The target is a stress responsive A/B barrel domain protein from Rosistilla: MTQLPIEHTVTFQLSHPADSAAESDFLAAAAELASIPNVHNFQIRRQTSPKNSHRFGISMWFETAEHFAAYCDHPAHVEFVQERWLKEVADFQESDFEPLD

The starting binder is a nanobody: EVQLVESGGGLVQPGGSLRLSCAASGFTIHVVTIIGWVRRAPGKGEELVARIDFYDGETSYADSVKGRFTISADISKNTAYLQMNSLRVEDTAVYYCAKGSAFGPYPSGDFLYWGQGTLVTVSS

The predicted pose of the binder on its target:
Amino acid sequence: MTQLPIEHTVTFQLSHPADSAAESDFLAAAAELASIPNVHNFQIRRQTSPKNSHRFGISMWFETAEHFAAYCDHPAHVEFVQERWLKEVADFQESDFEPLD
Amino acid sequence: EVQLVESGGGLVQPGGSLRLSCAASGFTIHVVTIIGWVRRAPGKGEELVARIDFYDGETSYADSVKGRFTISADISKNTAYLQMNSLRVEDTAVYYCAKGSAFGPYPSGDFLYWGQGTLVTVSS
Repeated sequence: MTQLPIEHTVTFQLSHPADSAAESDFLAAAAELASIPNVHNFQIRRQTSPKNSHRFGISMWFETAEHFAAYCDHPAHVEFVQERWLKEVADFQESDFEPLD
Repeated sequence: EVQLVESGGGLVQPGGSLRLSCAASGFTIHVVTIIGWVRRAPGKGEELVARIDFYDGETSYADSVKGRFTISADISKNTAYLQMNSLRVEDTAVYYCAKGSAFGPYPSGDFLYWGQGTLVTVSS
């Protein structure tokens, strides 16, 4: 049995003021993650649910767990986490999904 | 290619100590890395004995080894360690180093990449 596809999602709140230049800069930097190999349907979107206070969400999917693992280890992802995510994200919630079968 | 190579296993008397090493290649231990030590004893299943999460710096241990085992890493050598003190006969097992990521793909204790294992025998 091959590994199942995985949808990787995260909602997050930034330390930056809403609609600030720093907020826009962070989102632009995050968009570059879409260029990492095997990332499919990369999206950065605004949160609209009143049940989640995080303003933004990122979603993408991978054909296999190995592709997701390679994304996590990719130098561009590591650099983004180290230089931007850890410094600028105040709170986040990750939700990752695989098919039920 | 992600590879993990364990070393440092051997025969030791009860009450003794060993330090296991896990040399990593094909990736760099970094802020998204999780390293675990899993042991498999004859007639028993797998047990996650120690885990270090480099994203938040947290370590965790199985109750069976808490206070006796310490997981650590030397980033400059790309190597993780398991210091095992006050060893008991029931610690006899093959010890595996395993690698995952803070963001997935699997929950704690379900690792995608594994080493070959190193045998630890605790016997008088």

The site consists of a helical stretch of the target, from Ala65 to Leu86, and neighbouring strands. Numbering is sequential along each chain rather than by an antibody scheme. In the binder's first loop, CDR1, His30, Val31 and Val32 cover target Val78, Val81, Gln82 and Leu86. Tyr55 of CDR2 lies in a hydrophobic patch around target Trp85. CDR3 spans helix and strand, with Lys99 forming a salt bridge to target Asp73 and Phe103 reaching target Phe92 and Glu94. All structures and binding changes here are computed, not measured, and reflect how a structure prediction model rates each variant's interface.

The first design, Ser101Tyr in CDR3, leaves predicted affinity about the same. Serine touches only target Cys72, whereas tyrosine also reaches Ala69 and hydrogen bonds to Asp73. Binder Tyr106 and Leu112 lose their contacts, which may offset the gain. The starting nanobody remains the current lead.

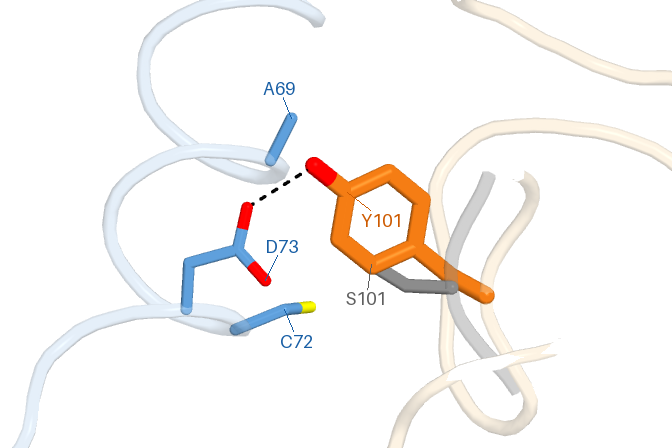
Ser101Tyr beside target Ala69, Cys72 and Asp73, with the old side chain gray, the new one orange and target residues blue. Throughout, dashed lines are the polar contacts of just the one model drawn; the text follows the consensus of the predictions, so the two can differ.

His30Asn/Ser101Tyr is a better predicted binder and becomes the current lead. Tyr101 makes the same contacts as in the previous design, and Asn30 rests against target Val78 as histidine did. Since tyrosine alone changes little, the smaller polar residue at 30 appears to tip the balance, by itself or together with Tyr101.

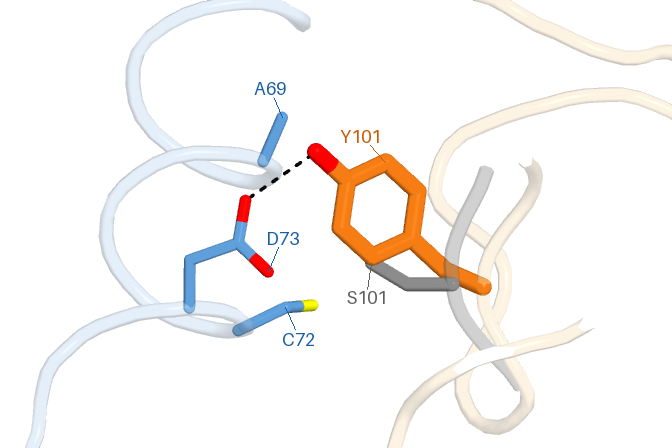
Ser101Tyr in the double replacement, with target Ala69, Cys72 and Asp73.

Tyr55Ala in CDR2 has little predicted effect and is not kept. Tyrosine touches target Val81, Trp85, Leu86 and Phe92 and hydrogen bonds to Trp85; alanine retains only Leu86. Binder Phe103 gains contact with Trp85, perhaps compensating for the missing ring.

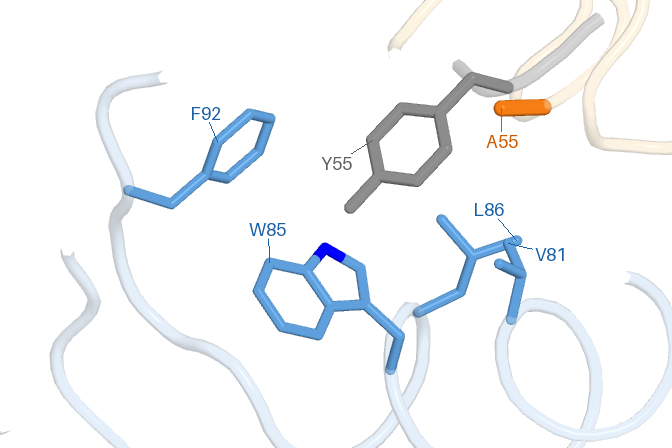
Tyr55Ala with target Val81, Trp85, Leu86 and Phe92.

With Glu58Arg, also in CDR2, predicted affinity holds level and the current lead stands. Neither side chain has a lasting contact with the target, which probably explains why reversing the charge matters so little.

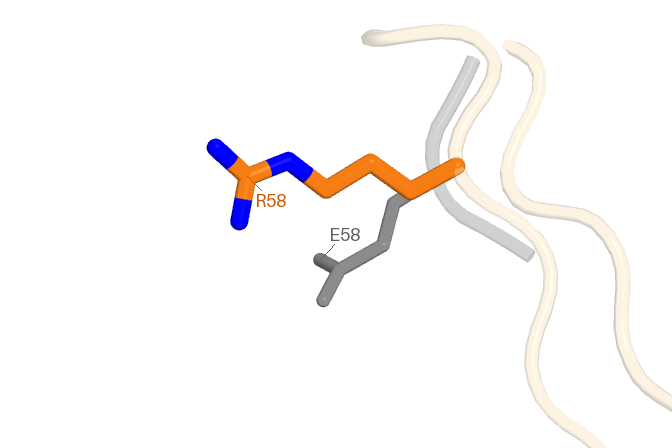
Glu58Arg, with no target residue near enough to draw.

Tyr55Leu/Gly104Tyr is expected to hurt. Leu55 keeps only target Leu86. In CDR3, Gly104 grazes target Phe68, Glu94 and Asp96, while the much larger tyrosine merely brushes Phe68. Alanine at 55 loses the same contacts without penalty, so suspicion falls on position 104, although the pair does not isolate it.

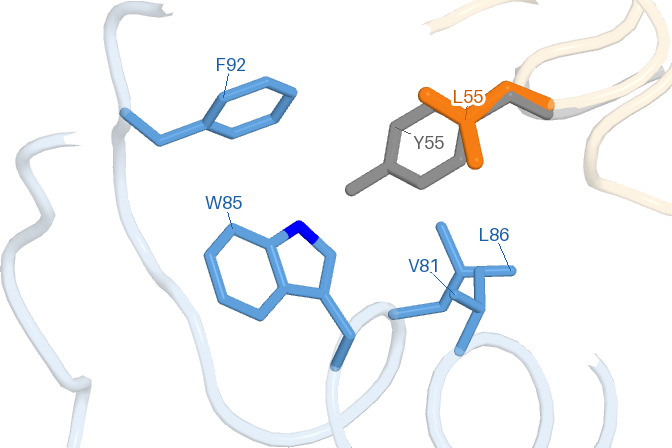
Tyr55Leu with target Val81, Trp85, Leu86 and Phe92.

Predicted affinity falls sharply with Asn30Ile/Pro105Thr. Ile30 keeps target Val78 and adds Gln82, but binder Val32 loses Val78. In CDR3, threonine gives up proline's contacts with target Phe68 and Ala69 and only skims Asp96. Either replacement could be responsible.

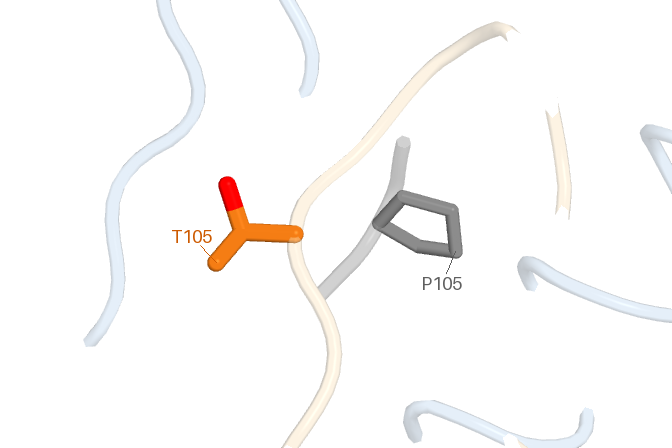
Pro105Thr, with the old binder laid onto the new pose and no target residue near enough to draw.

The predicted effect of Val32Thr in CDR1 is negative. Valine sits against target Val78 and Val81; threonine instead contacts Cys72 and hydrogen bonds to its backbone. The two side chains are nearly the same shape, which suggests that the new polar bond does not repay the lost hydrophobic contact.

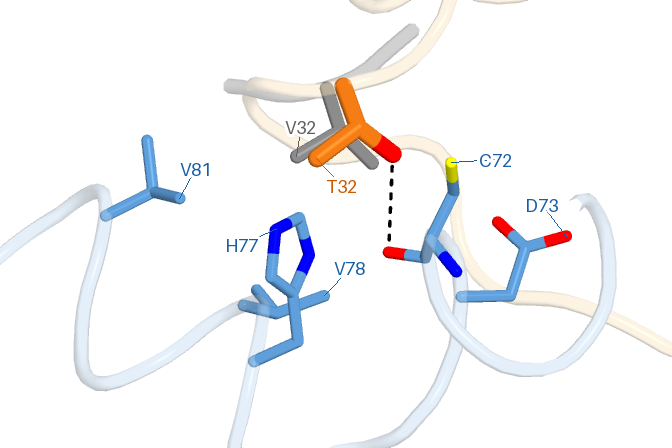
Val32Thr with target Cys72, Asp73, His77, Val78 and Val81.

Pro105Val is predicted to bind about as well as the current lead and is not adopted. Valine holds neither of proline's partners, target Phe68 and Ala69, while binder Phe103 gains target His77. The proline contacts therefore seem dispensable here.

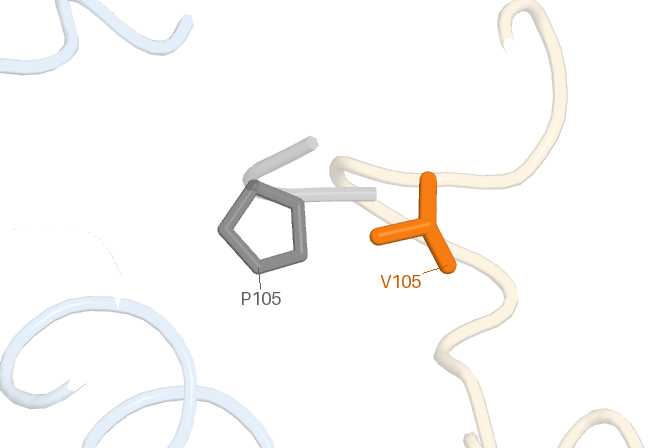
Pro105Val, with the old binder superimposed on the new pose and no target residue in drawing range.

Asn30Arg makes a poorer predicted binder. Arginine touches target Val78 just as asparagine does, and binder Tyr106 even gains target Ile6. The contacts do not explain the decline, though a long, charged side chain may suit this part of CDR1 less well.

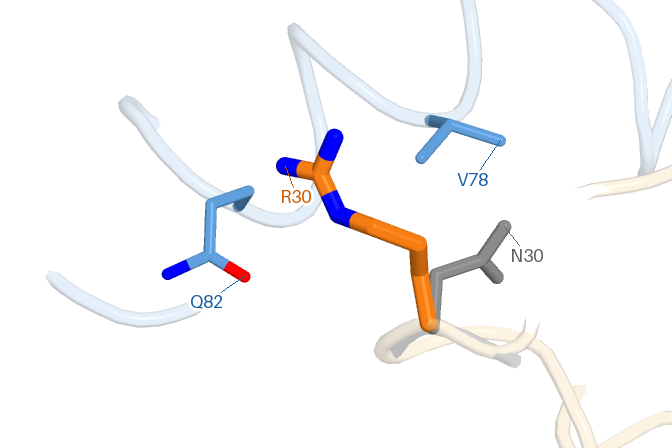
Asn30Arg with target Val78 and Gln82.

Asn30Val/Pro105Val is expected to hurt considerably. Val30 still meets target Val78, but binder Val32 loses it, and Val105 only brushes target Phe68 and Asp96. Because Pro105Val alone is neutral, Val30 is implicated, by itself or in combination. Valine and isoleucine both branch near the backbone, and both accompany the same loss at Val32, so they may distort CDR1.

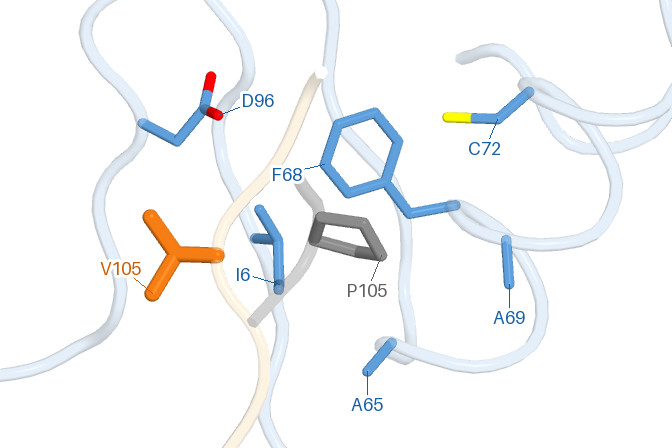
Pro105Val with target Ile6, Ala65, Phe68, Ala69, Cys72 and Asp96.

Gly104Glu lowers predicted affinity. Glycine's light contacts with target Phe68, Glu94 and Asp96 disappear, and binder Pro105 loses target Ala69. The two target carboxylates may repel glutamate. The design containing Tyr104 also loses the Ala69 contact, so the loop may simply need glycine's small size or flexibility.

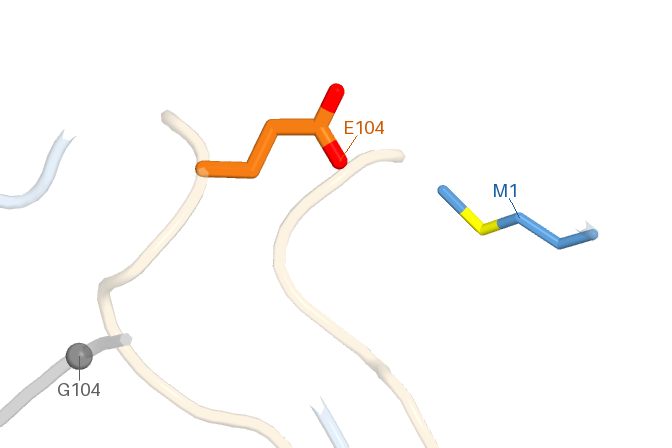
Gly104Glu with target Met1, the old binder laid onto the new pose.

For Tyr101Ser/Ala102Val the predicted effect is negative. Ser101 keeps target Cys72 and a hydrogen bond to Asp73 but no longer reaches Ala69, while position 102 scarcely meets target Glu94 with either side chain. Binder Phe103 gains contacts as Val32, Pro105 and Tyr106 lose some. The tyrosine ring may matter beyond its hydrogen bond, but its removal cannot be separated from the added bulk at 102.

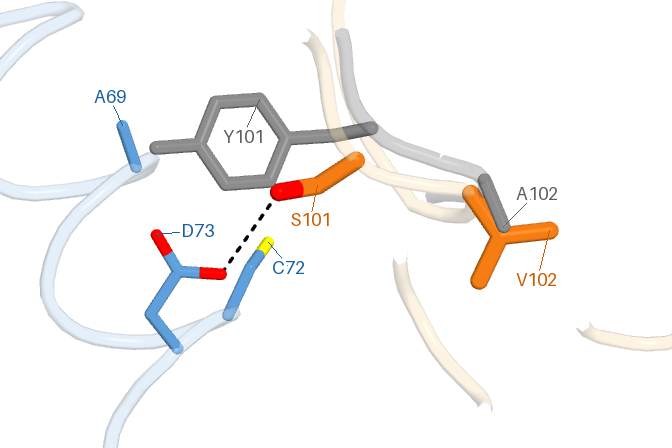
Tyr101Ser/Ala102Val with target Ala69, Cys72 and Asp73.

Val32Ser is a poorer predicted binder. Like threonine, serine leaves target Val78 and Val81 for a hydrogen bond to the Cys72 backbone. A further bond from binder Asn30 to target Asp73 does not rescue it. Both hydroxyl replacements thus point to a need for a nonpolar side chain at 32.

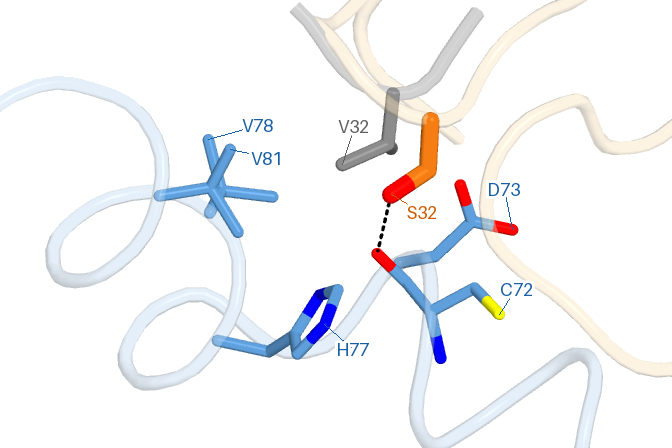
Val32Ser with target Cys72, Asp73, His77, Val78 and Val81.

Val31Ile/Tyr106Lys leaves predicted affinity essentially unchanged and is set aside. Ile31 keeps target Val81 and Gln82 but loses Leu86, and Lys106 gives up tyrosine's contact with target Ala65. The hydrogen bond from binder Tyr55 to target Trp85 also disappears. None of these lost interactions appears essential.

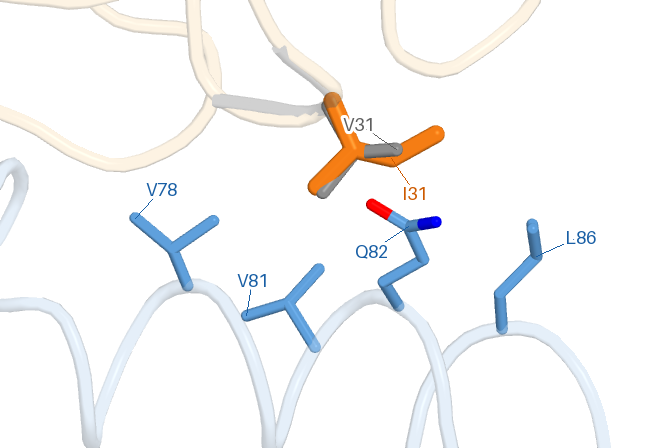
Val31Ile with target Val78, Val81, Gln82 and Leu86.

Leu112Met in CDR3 is expected to help, and it joins the current lead. Leucine hardly reaches target Ala69, whereas methionine lies against both Glu66 and Ala69. Its longer, unbranched side chain probably follows the helix surface more easily.

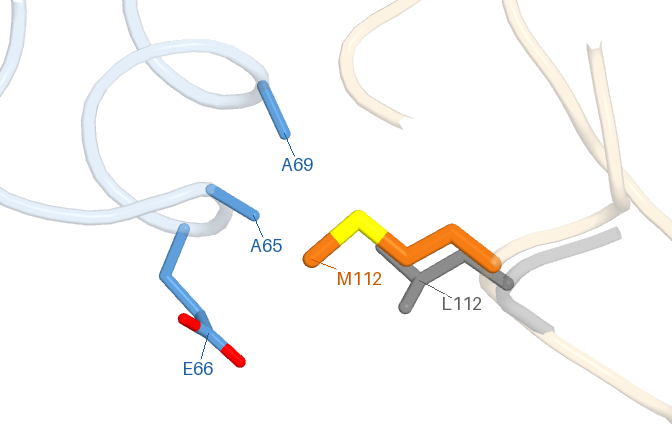
Leu112Met with target Ala65, Glu66 and Ala69.

Asn30Val/Val31Asn is a far poorer predicted binder. Val30 retains target Val78. Asn31 keeps valine's contacts with target Val81 and Leu86 and forms hydrogen bonds to Gln82 and the Val78 backbone. Burying an amide among hydrophobic residues may cost more than those bonds return, but Val30 is already suspect, and the blame cannot be divided.

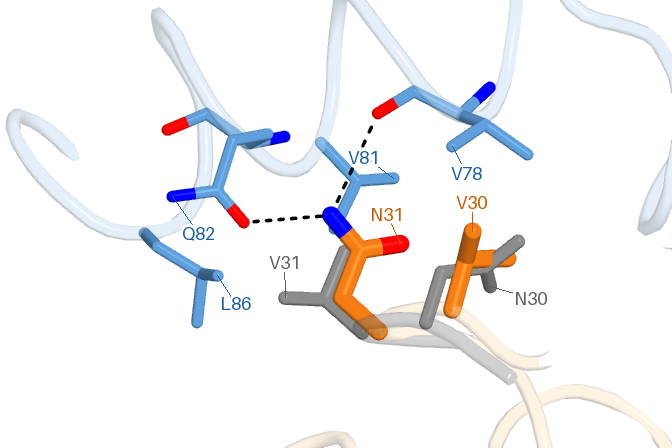
Asn30Val/Val31Asn with target Val78, Val81, Gln82 and Leu86.

With Asp110Gly in CDR3, predicted affinity rises, and the replacement is carried forward. Neither residue holds a contact with the target, and binder Phe103 loses target Val81, so the contacts offer no explanation. Glycine may relax the loop, or removing a negative charge may suit a site rich in acidic residues.

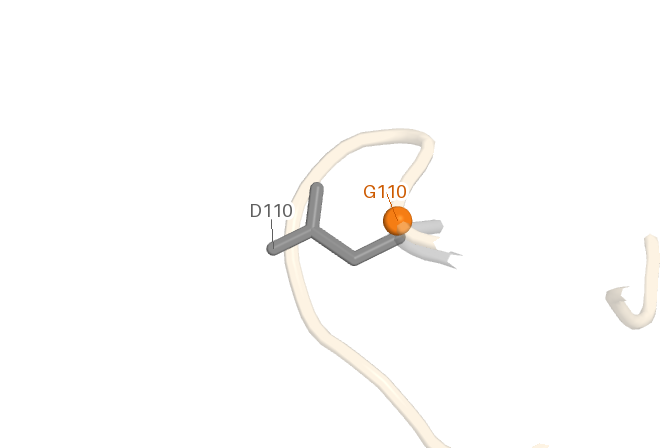
Asp110Gly, with no target residue near enough to draw.

Tyr55Trp is expected to hurt. Tryptophan covers target Val81, Trp85, Leu86 and Phe92 as tyrosine does, but lacks the hydrogen bond to Trp85. Alanine also lacks that bond and is tolerated in an earlier lead, so the larger ring is the likelier cause. CDR3 contacts change too, with binder Pro105 losing target Ala65 and the Gly104 backbone bonding to target Glu94.

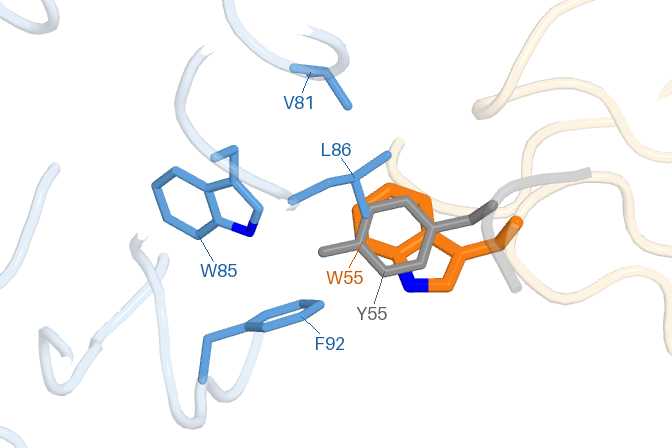
Tyr55Trp with target Val81, Trp85, Leu86 and Phe92.

The best design, His30Asn/Ser101Tyr/Asp110Gly/Leu112Met, has a confidently modelled interface and is a far better predicted binder than the starting nanobody: EVQLVESGGGLVQPGGSLRLSCAASGFTINVVTIIGWVRRAPGKGEELVARIDFYDGETSYADSVKGRFTISADISKNTAYLQMNSLRVEDTAVYYCAKGYAFGPYPSGGFMYWGQGTLVTVSS

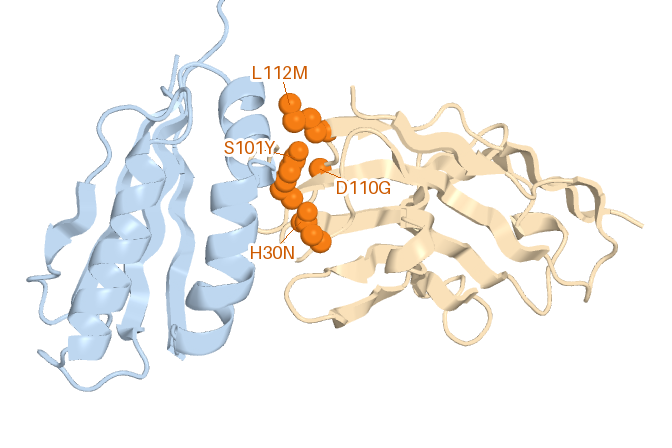
The whole final complex, with the target pale blue, the binder pale orange and the side chains that differ from the start as orange spheres.

Against this target, the predictions favor a binder that covers the hydrophobic patch of Val78, Val81 and Leu86 with aliphatic side chains at binder positions 31 and 32, beside an asparagine at 30. Tyrosine at 55 extends the coverage to target Trp85 and Phe92, although alanine is tolerated. In CDR3, the favored arrangement has Lys99 and Tyr101 engaging target Asp73, Phe103 against target Phe92 and Glu94, and a flexible methionine at 112 along target Ala65, Glu66 and Ala69. Glycine is preferred at binder positions 104 and 110, while 58, 105 and 106 each accept some change.

The predictions disfavor hydroxyl side chains at 32, arginine and probably valine or isoleucine at 30, tryptophan at 55, and glutamate or possibly any bulk at 104. They also caution against trading nonpolar CDR1 side chains for hydrogen bonds, since every design that does so is a poorer predicted binder.